# Minibinder mutations at the surface of a Clan AA aspartic protease

The target was the Clan AA aspartic protease from Poribacteria bacterium, possibly a single domain of it.

Target sequence: MGIAYAAVKIKKFRDEAEPIELMMKVDSGSLMLTIPEWVQREFDFPLVRKERVRFADGRTAELDVVADVELEVCGRRGVFEALVLPGREYGLLGAVVMGVLDLILEPRELKLYPNPCSPEMPMTELE

Starting binder: SPRVERPFSEGDNVVLVYDDGTEEVFPVGDPNLSPEETYEAFVELLKRYYEHSDDLEMKRAILNNAIFYARRHGLEISEDVEKIRRELKKQ

Structure prediction before any mutation:
Amino acid sequence: MGIAYAAVKIKKFRDEAEPIELMMKVDSGSLMLTIPEWVQREFDFPLVRKERVRFADGRTAELDVVADVELEVCGRRGVFEALVLPGREYGLLGAVVMGVLDLILEPRELKLYPNPCSPEMPMTELE
Amino acid sequence: SPRVERPFSEGDNVVLVYDDGTEEVFPVGDPNLSPEETYEAFVELLKRYYEHSDDLEMKRAILNNAIFYARRHGLEISEDVEKIRRELKKQ
């Protein structure tokens, strides 16, 4: 029923302005980082494409994908693409952000924290 | 006094869950509220979280969400919010 919130520092990549802290919802069931339209208006991230998406109710829409979204979550920083969702108050941290930053959602308390066993940069094993 | 463990979403509303097991609901996502009433709910959420938590990053996040809400609805930032903003800048 409930969804955890995380504090996220957000800014445009390579912008000299200080990042702004905002609440975002943590949703490991979603793939892509999403941001609401009002966040896009505040930061003016560059549009890179449109993507056709299917919602859980079967509806489809064509939504903007923006780039240069720099996030810091739980002390770990990365730059991502984000899907811009209309009619939402909060963005979603999805599986891409959690995987790239190697974050763990503790299931009993719904807390997000960095994987204590990871290096600063995730590694991919080559065979 | 009890401390906030973490804020949770219930629909688009925010729930503070305290370490003594009590909960408070802030109807920031209630579609039946006016923007003024919704902003008041954000302000109450901010006050309760600020007083009952030591998590500076989340305090600042809640503050900013409240301020941006007021701005996009043309609402005045209350003195209570300005006071909290000044205090958080000192930390």

All structures and outcomes here were computed, and none were measured in an experiment.

## The second helix and the strands beside it

The predicted consequence of F8L/M58Y/R72Y for complex formation was a loss against the starting binder, which remained the current lead. In the binder's first strand, Leu8 kept contact with the target's Leu110 but not Glu109. In the second helix, Tyr58 added a hydrogen bond to the backbone of target Tyr5, while Tyr72 traded arginine's salt bridge with target Glu89 for a hydrogen bond to Glu37. Losing that charge pair may have outweighed the new bonds, though no mutation was isolated.

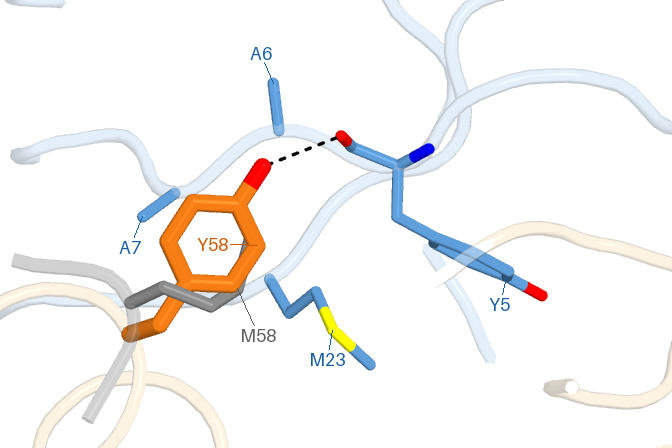
M58Y near target Tyr5, Ala6, Ala7 and Met23, with the old side chain gray, the new one orange and target residues blue. In every panel, a dashed line is a polar contact in that particular model; the text follows the consensus of the predictions, so the two can differ.

The V14R/F42L/N64Q mutant was expected to bind far less avidly than the current lead. Val14, in the second strand, had rested on the target's Tyr5, and Phe42, in the first helix, on its Glu89. Asn64, in the second helix, had hydrogen-bonded to the backbone of target Glu21. The variant could not be placed reliably, so any of these disturbances might have been responsible.

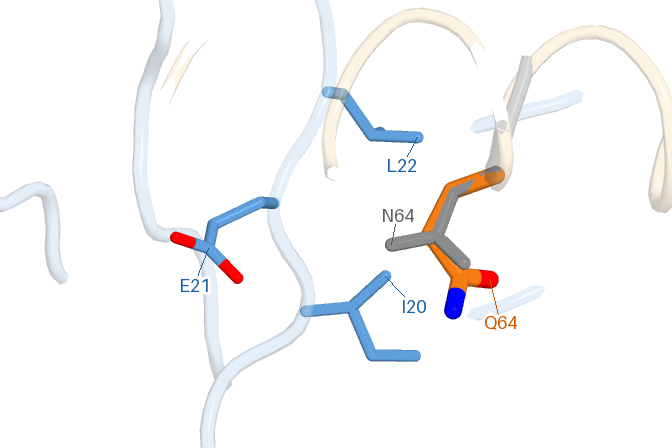
N64Q with target Ile20, Glu21 and Leu22, the variant overlaid on the earlier design's pose.

Put simply, E5A/A61W/F68N made the binder stick much less tightly in the prediction. Glu5, in the first strand, had no stable contact to lose. Ala61, however, had nestled among the target's Ala7, Glu21, Leu22 and Met23, and Phe68 had covered its Ile20, Leu22, Trp38 and Glu42. No dependable pose emerged. Tryptophan plausibly overfilled the first site, while asparagine was too small and polar for the second.

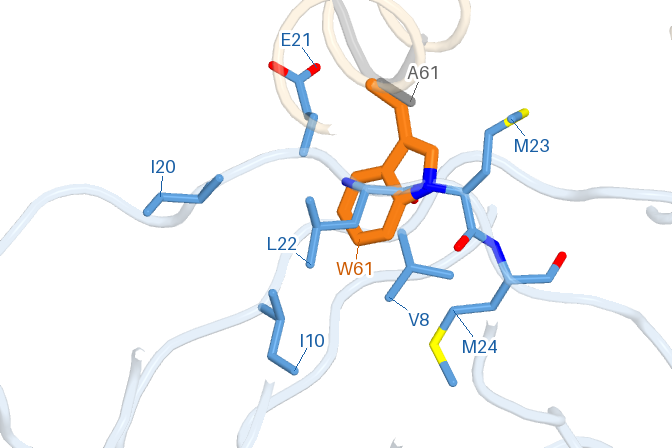
A61W among target residues including Ile20, Glu21, Leu22 and Met23, superimposed on the earlier design's pose.

E57R/I62R was probably a much worse binder, according to the model. Both positions lay in the second helix, where Glu57 had formed a salt bridge with the target's Lys9 and Ile62 had leaned on its Met23. The binding arrangement became uncertain, perhaps because one arginine put positive charge near a lysine and the other replaced a hydrophobic contact.

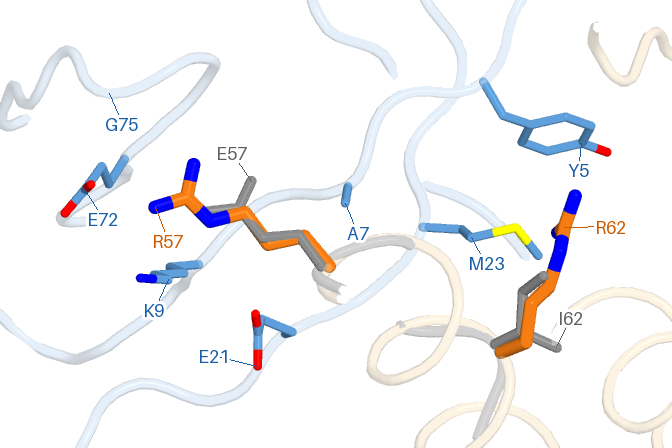
E57R and I62R near target Ala7, Lys9, Glu21 and Met23, shown on the earlier design's pose.

Y69N seemed to hurt predicted binding badly. Tyr69, in the second helix, had only grazed the target's Glu89, and asparagine actually formed a hydrogen bond to it. Elsewhere, binder Gly11 and Asp12 lost their hold on target Lys25, and binder Ile62 left target Met23. The aromatic ring may therefore have been supporting the surrounding interface.

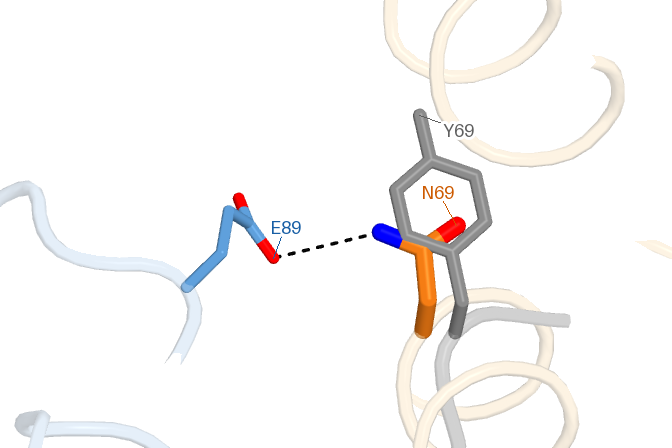
Y69N beside target Glu89.

With N64A, predicted affinity fell sharply. Asn64 had lain against the target's Ile20 and bonded to the backbone of its Glu21, whereas alanine merely brushed Glu21 and Leu22. Binder Phe68 also lost target Leu22, and new contacts along the first strand did not compensate. This single mutation suggested that the asparagine's amide helped fasten the helix to the target's strand.

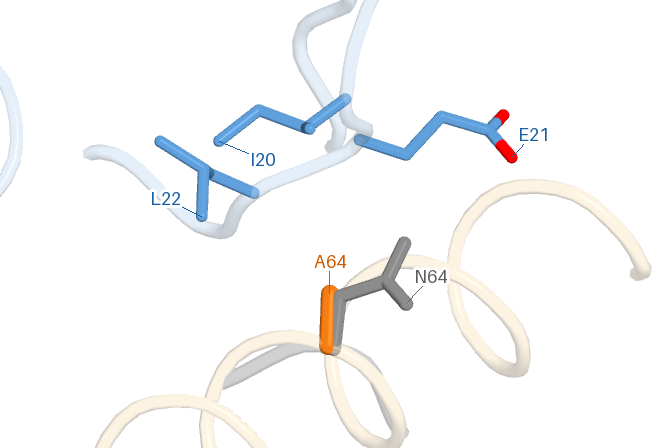
N64A next to target Ile20, Glu21 and Leu22.

For E57K/R60Y/A61V, the computed effect on complex formation was a large loss. Along the second helix, the variant reversed the charge facing the target's Lys9, replaced an arginine resting on its Glu21, and put a branched side chain in Ala61's snug site. With no trustworthy pose, repulsion and crowding were only candidate explanations.

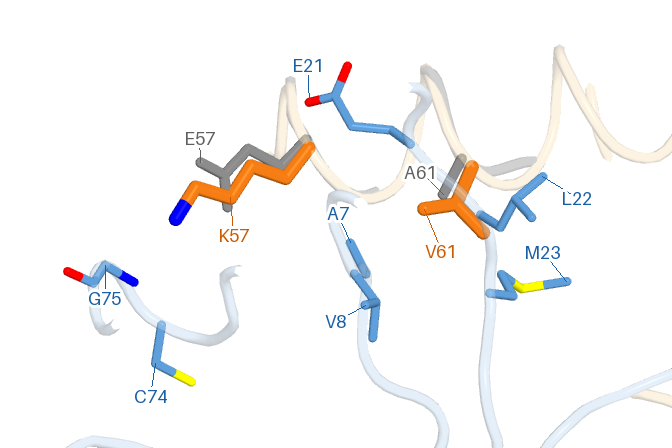
A61V and E57K near target Ala7, Glu21, Leu22 and Met23, overlaid on the earlier design's pose.

The N64A/N65Q mutant was predicted to bind less avidly than the current lead. Ala64 again lacked the bond to the target's Glu21. Gln65 kept asparagine's hydrogen bond to the backbone of target Met23, added another to that of Glu89, and reached Leu22 and Tyr90. The loss was milder than with N64A alone, so the longer amide apparently made partial amends. The starting binder still led.

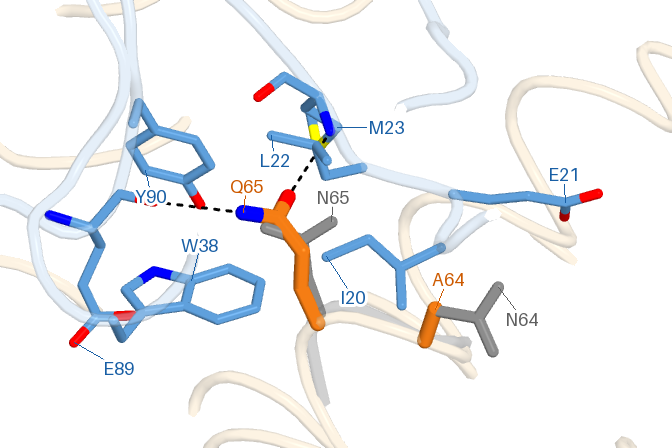
N65Q and N64A with target residues including Glu21, Leu22, Met23, Glu89 and Tyr90.

## The first strand and the loops

In short, F8N/D19G made the modelled binder stick more tightly, and it became the current lead. Phe8 had contacted the target's Glu109 and Leu110, but Asn8 only skimmed its Gly87, and loop position 19 had no lasting contact before or after. The binder shifted: its Pro7 met target Phe55, and its Asp12 exchanged a salt bridge with target Lys25 for one with Arg88. The gain may have come from this rearrangement, since neither new residue offered much directly.

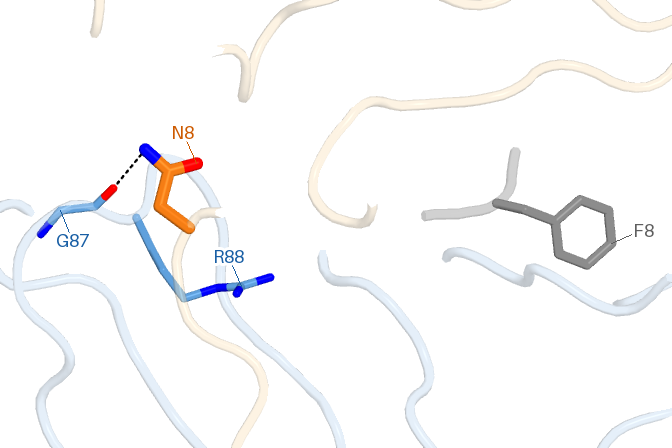
F8N near target Gly87 and Arg88, with the old binder superimposed on the new pose.

S9A was probably a neutral change for predicted binding and was not kept. In this pose, neither serine nor alanine at this first-strand position touched the target consistently, so the hydroxyl apparently had little to contribute.

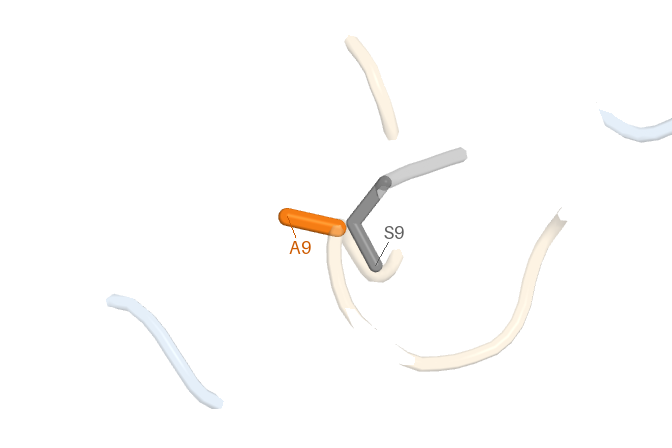
S9A, with no target residue close enough to draw.

P2F/V28R appeared to harm computed binding. Both were loop positions. Pro2 had sat against the target's Arg52 and Val53, while Phe2 hardly reached its Glu109. Arg28 turned valine's glancing contact with target Tyr90 into packing and a hydrogen bond. However, the binder moved and lost its Pro7 contact with target Phe55 and its Asp12 bridge to target Arg88, which may have cost more.

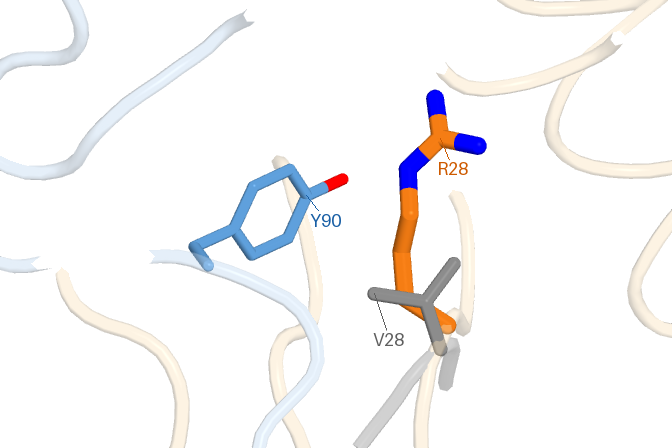
V28R beside target Tyr90.

## The ends of the second helix and nearby positions

Once the binder carried E57S, its predicted affinity rose, making this the current lead. In the preceding lead's pose, Glu57 had sat close to the target's Glu21, pairing two negative charges. Serine hydrogen-bonded to that glutamate instead, and binder Ala61 settled against it as the pose shifted, although binder Arg60 lost its salt bridge there. A small, neutral donor seemed to suit a spot with both target Glu21 and Lys9 in the vicinity.

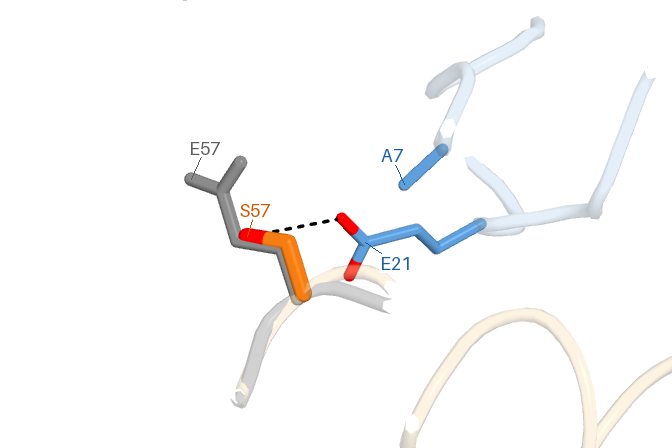
E57S with target Ala7 and Glu21.

The modelled result of P7G/R60K/I62M was a loss in complex formation. Pro7 had made a backbone hydrogen bond with the target's Ala56 and touched its Leu85, while glycine kept no regular contact. Lys60 lay against target Glu21, and Met62 preserved isoleucine's contact with target Met23. The pose also moved. A floppier, less anchored first strand was a plausible cause, though untested alone.

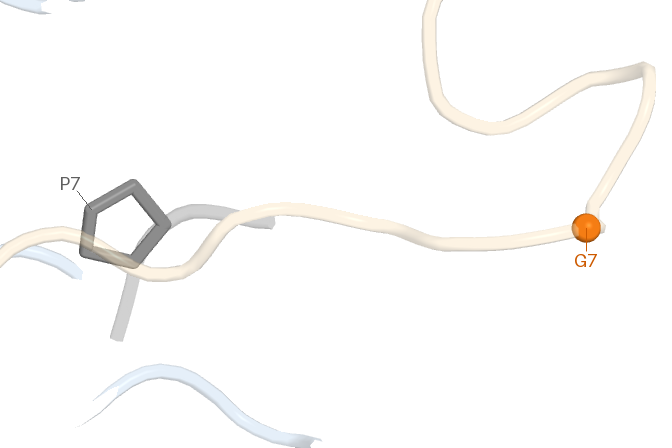
P7G, with the old binder overlaid on the new pose and no target residue near enough to show.

The S57K/Y69N/R72W mutant was expected to bind much less avidly than the current lead. Lys57 gave up serine's hydrogen bond to the target's Glu21, and Asn69 again swapped ring contact with target Glu89 for a hydrogen bond. Trp72 spread over target Glu37, Trp38 and Arg41 but could not replace arginine's salt bridge to Glu89. Y69N had already been costly alone, so the other mutations' shares were unclear.

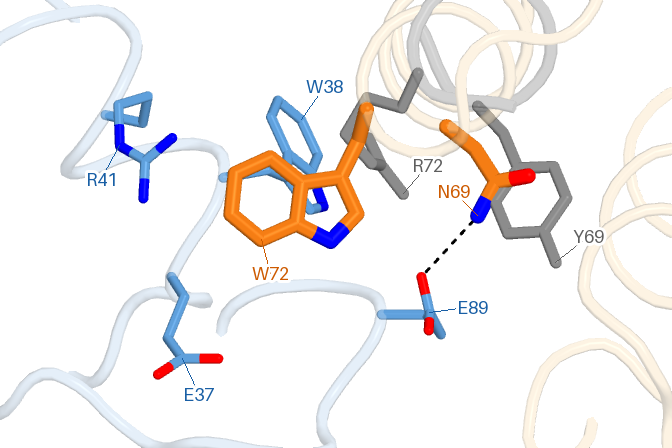
R72W and Y69N with target Glu37, Trp38, Arg41 and Glu89.

## The first strand and the target's termini

Simply put, N8F/S9A was predicted to make the binder stick more tightly, and it took over as the current lead. By then, Ser9 had been contacting the target's Phe55, Asp57 and Arg59. In the shifted pose, Ala9 paired backbone to backbone with target Ile3, and binder Pro7 did likewise with target Tyr5. The restored Phe8 touched that stretch only lightly, as Asn8 had touched target Phe55 and Arg88. Strand pairing probably helped, and the earlier neutral S9A result suggested that context mattered.

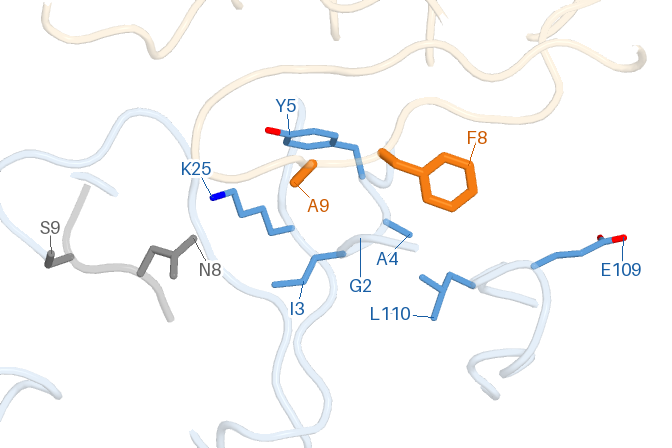
S9A and N8F near target Ile3, Ala4, Tyr5 and Leu110, with the old binder laid over the new pose.

By the model's estimate, F8Y/R72E was likely a far worse binder. Tyr8 moved from light contact with the target's N-terminal stretch onto its Leu110. Glu72 stayed on target Trp38 but formed a salt bridge with Arg41 in place of Glu89, and binder Ile62 lost target Met23. The new charge pair may have been a poor substitute, though the tyrosine could also have contributed.

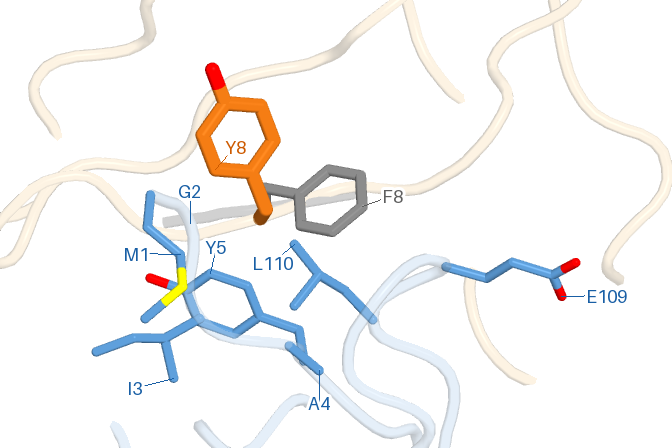
F8Y with target residues including Ile3, Tyr5, Glu109 and Leu110.

R6Q/P7L/G29E seemed to help predicted binding and became the current lead. Arg6 had lain against the target's Lys111, a like charge, whereas Gln6 hydrogen-bonded to the backbones of its Arg108 and Glu109. Leu7 kept contact with target Tyr5 but lost proline's backbone bond. In a loop, Glu29 reached target Tyr90 and formed a salt bridge with Lys25, where glycine had contributed no steady contact. Binder Gly11 and Asp12 released that lysine. Better charge matching was a reasonable explanation for the combined gain.

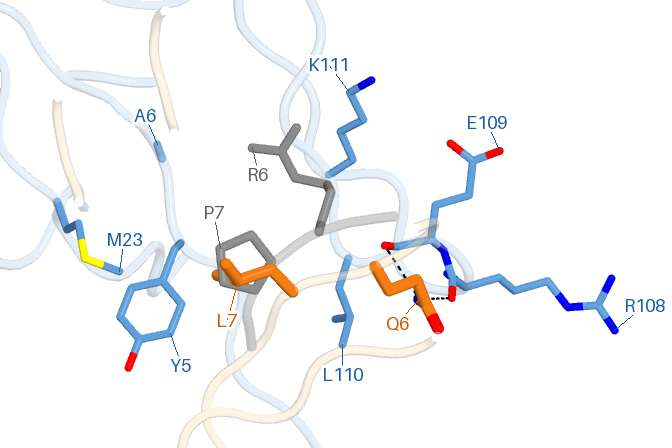
R6Q and P7L near target Tyr5, Arg108, Glu109 and Lys111.

## What this target wants from a binder

That variant was the best overall, carrying R6Q/P7L/S9A/D19G/G29E/E57S relative to the start. It was predicted to bind far better than the starting binder, with a confidently modelled interface.

Final binder: SPRVEQLFAEGDNVVLVYGDGTEEVFPVEDPNLSPEETYEAFVELLKRYYEHSDDLSMKRAILNNAIFYARRHGLEISEDVEKIRRELKKQ

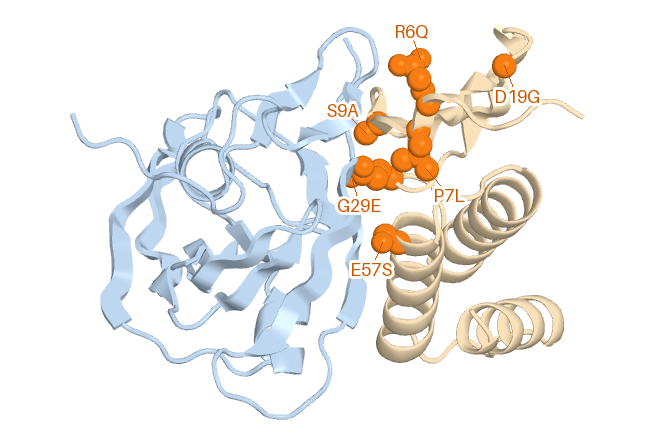
The whole final complex, with the target pale blue, the binder pale orange and side chains differing from the start as orange spheres.

The predictions favored a second helix laid along the target's Ile20 to Met23. On the binder, that meant a small hydrogen-bonding Ser57, a compact Ala61, hydrophobic Met58 and Ile62, and amides at 64 and 65 to engage the target's backbone. Binder Phe68 covered the patch around target Trp38, while Tyr69 and Arg72 met target Glu89.

Around that core, they favored binder Ala9 pairing with target Ile3, hydrophobic Leu7 and Val14 on target Tyr5, a neutral Gln6 bonding to the target's Arg108–Glu109 loop, and an acidic residue facing target Lys25.

The clearest things to avoid were N64A and Y69N, each predicted to be very costly alone. Positive charge at binder position 57, bulk at 61 and replacement of Arg72 also fared badly, though only in combinations. An extra hydrogen bond often failed to improve predicted binding when established contacts were lost with it.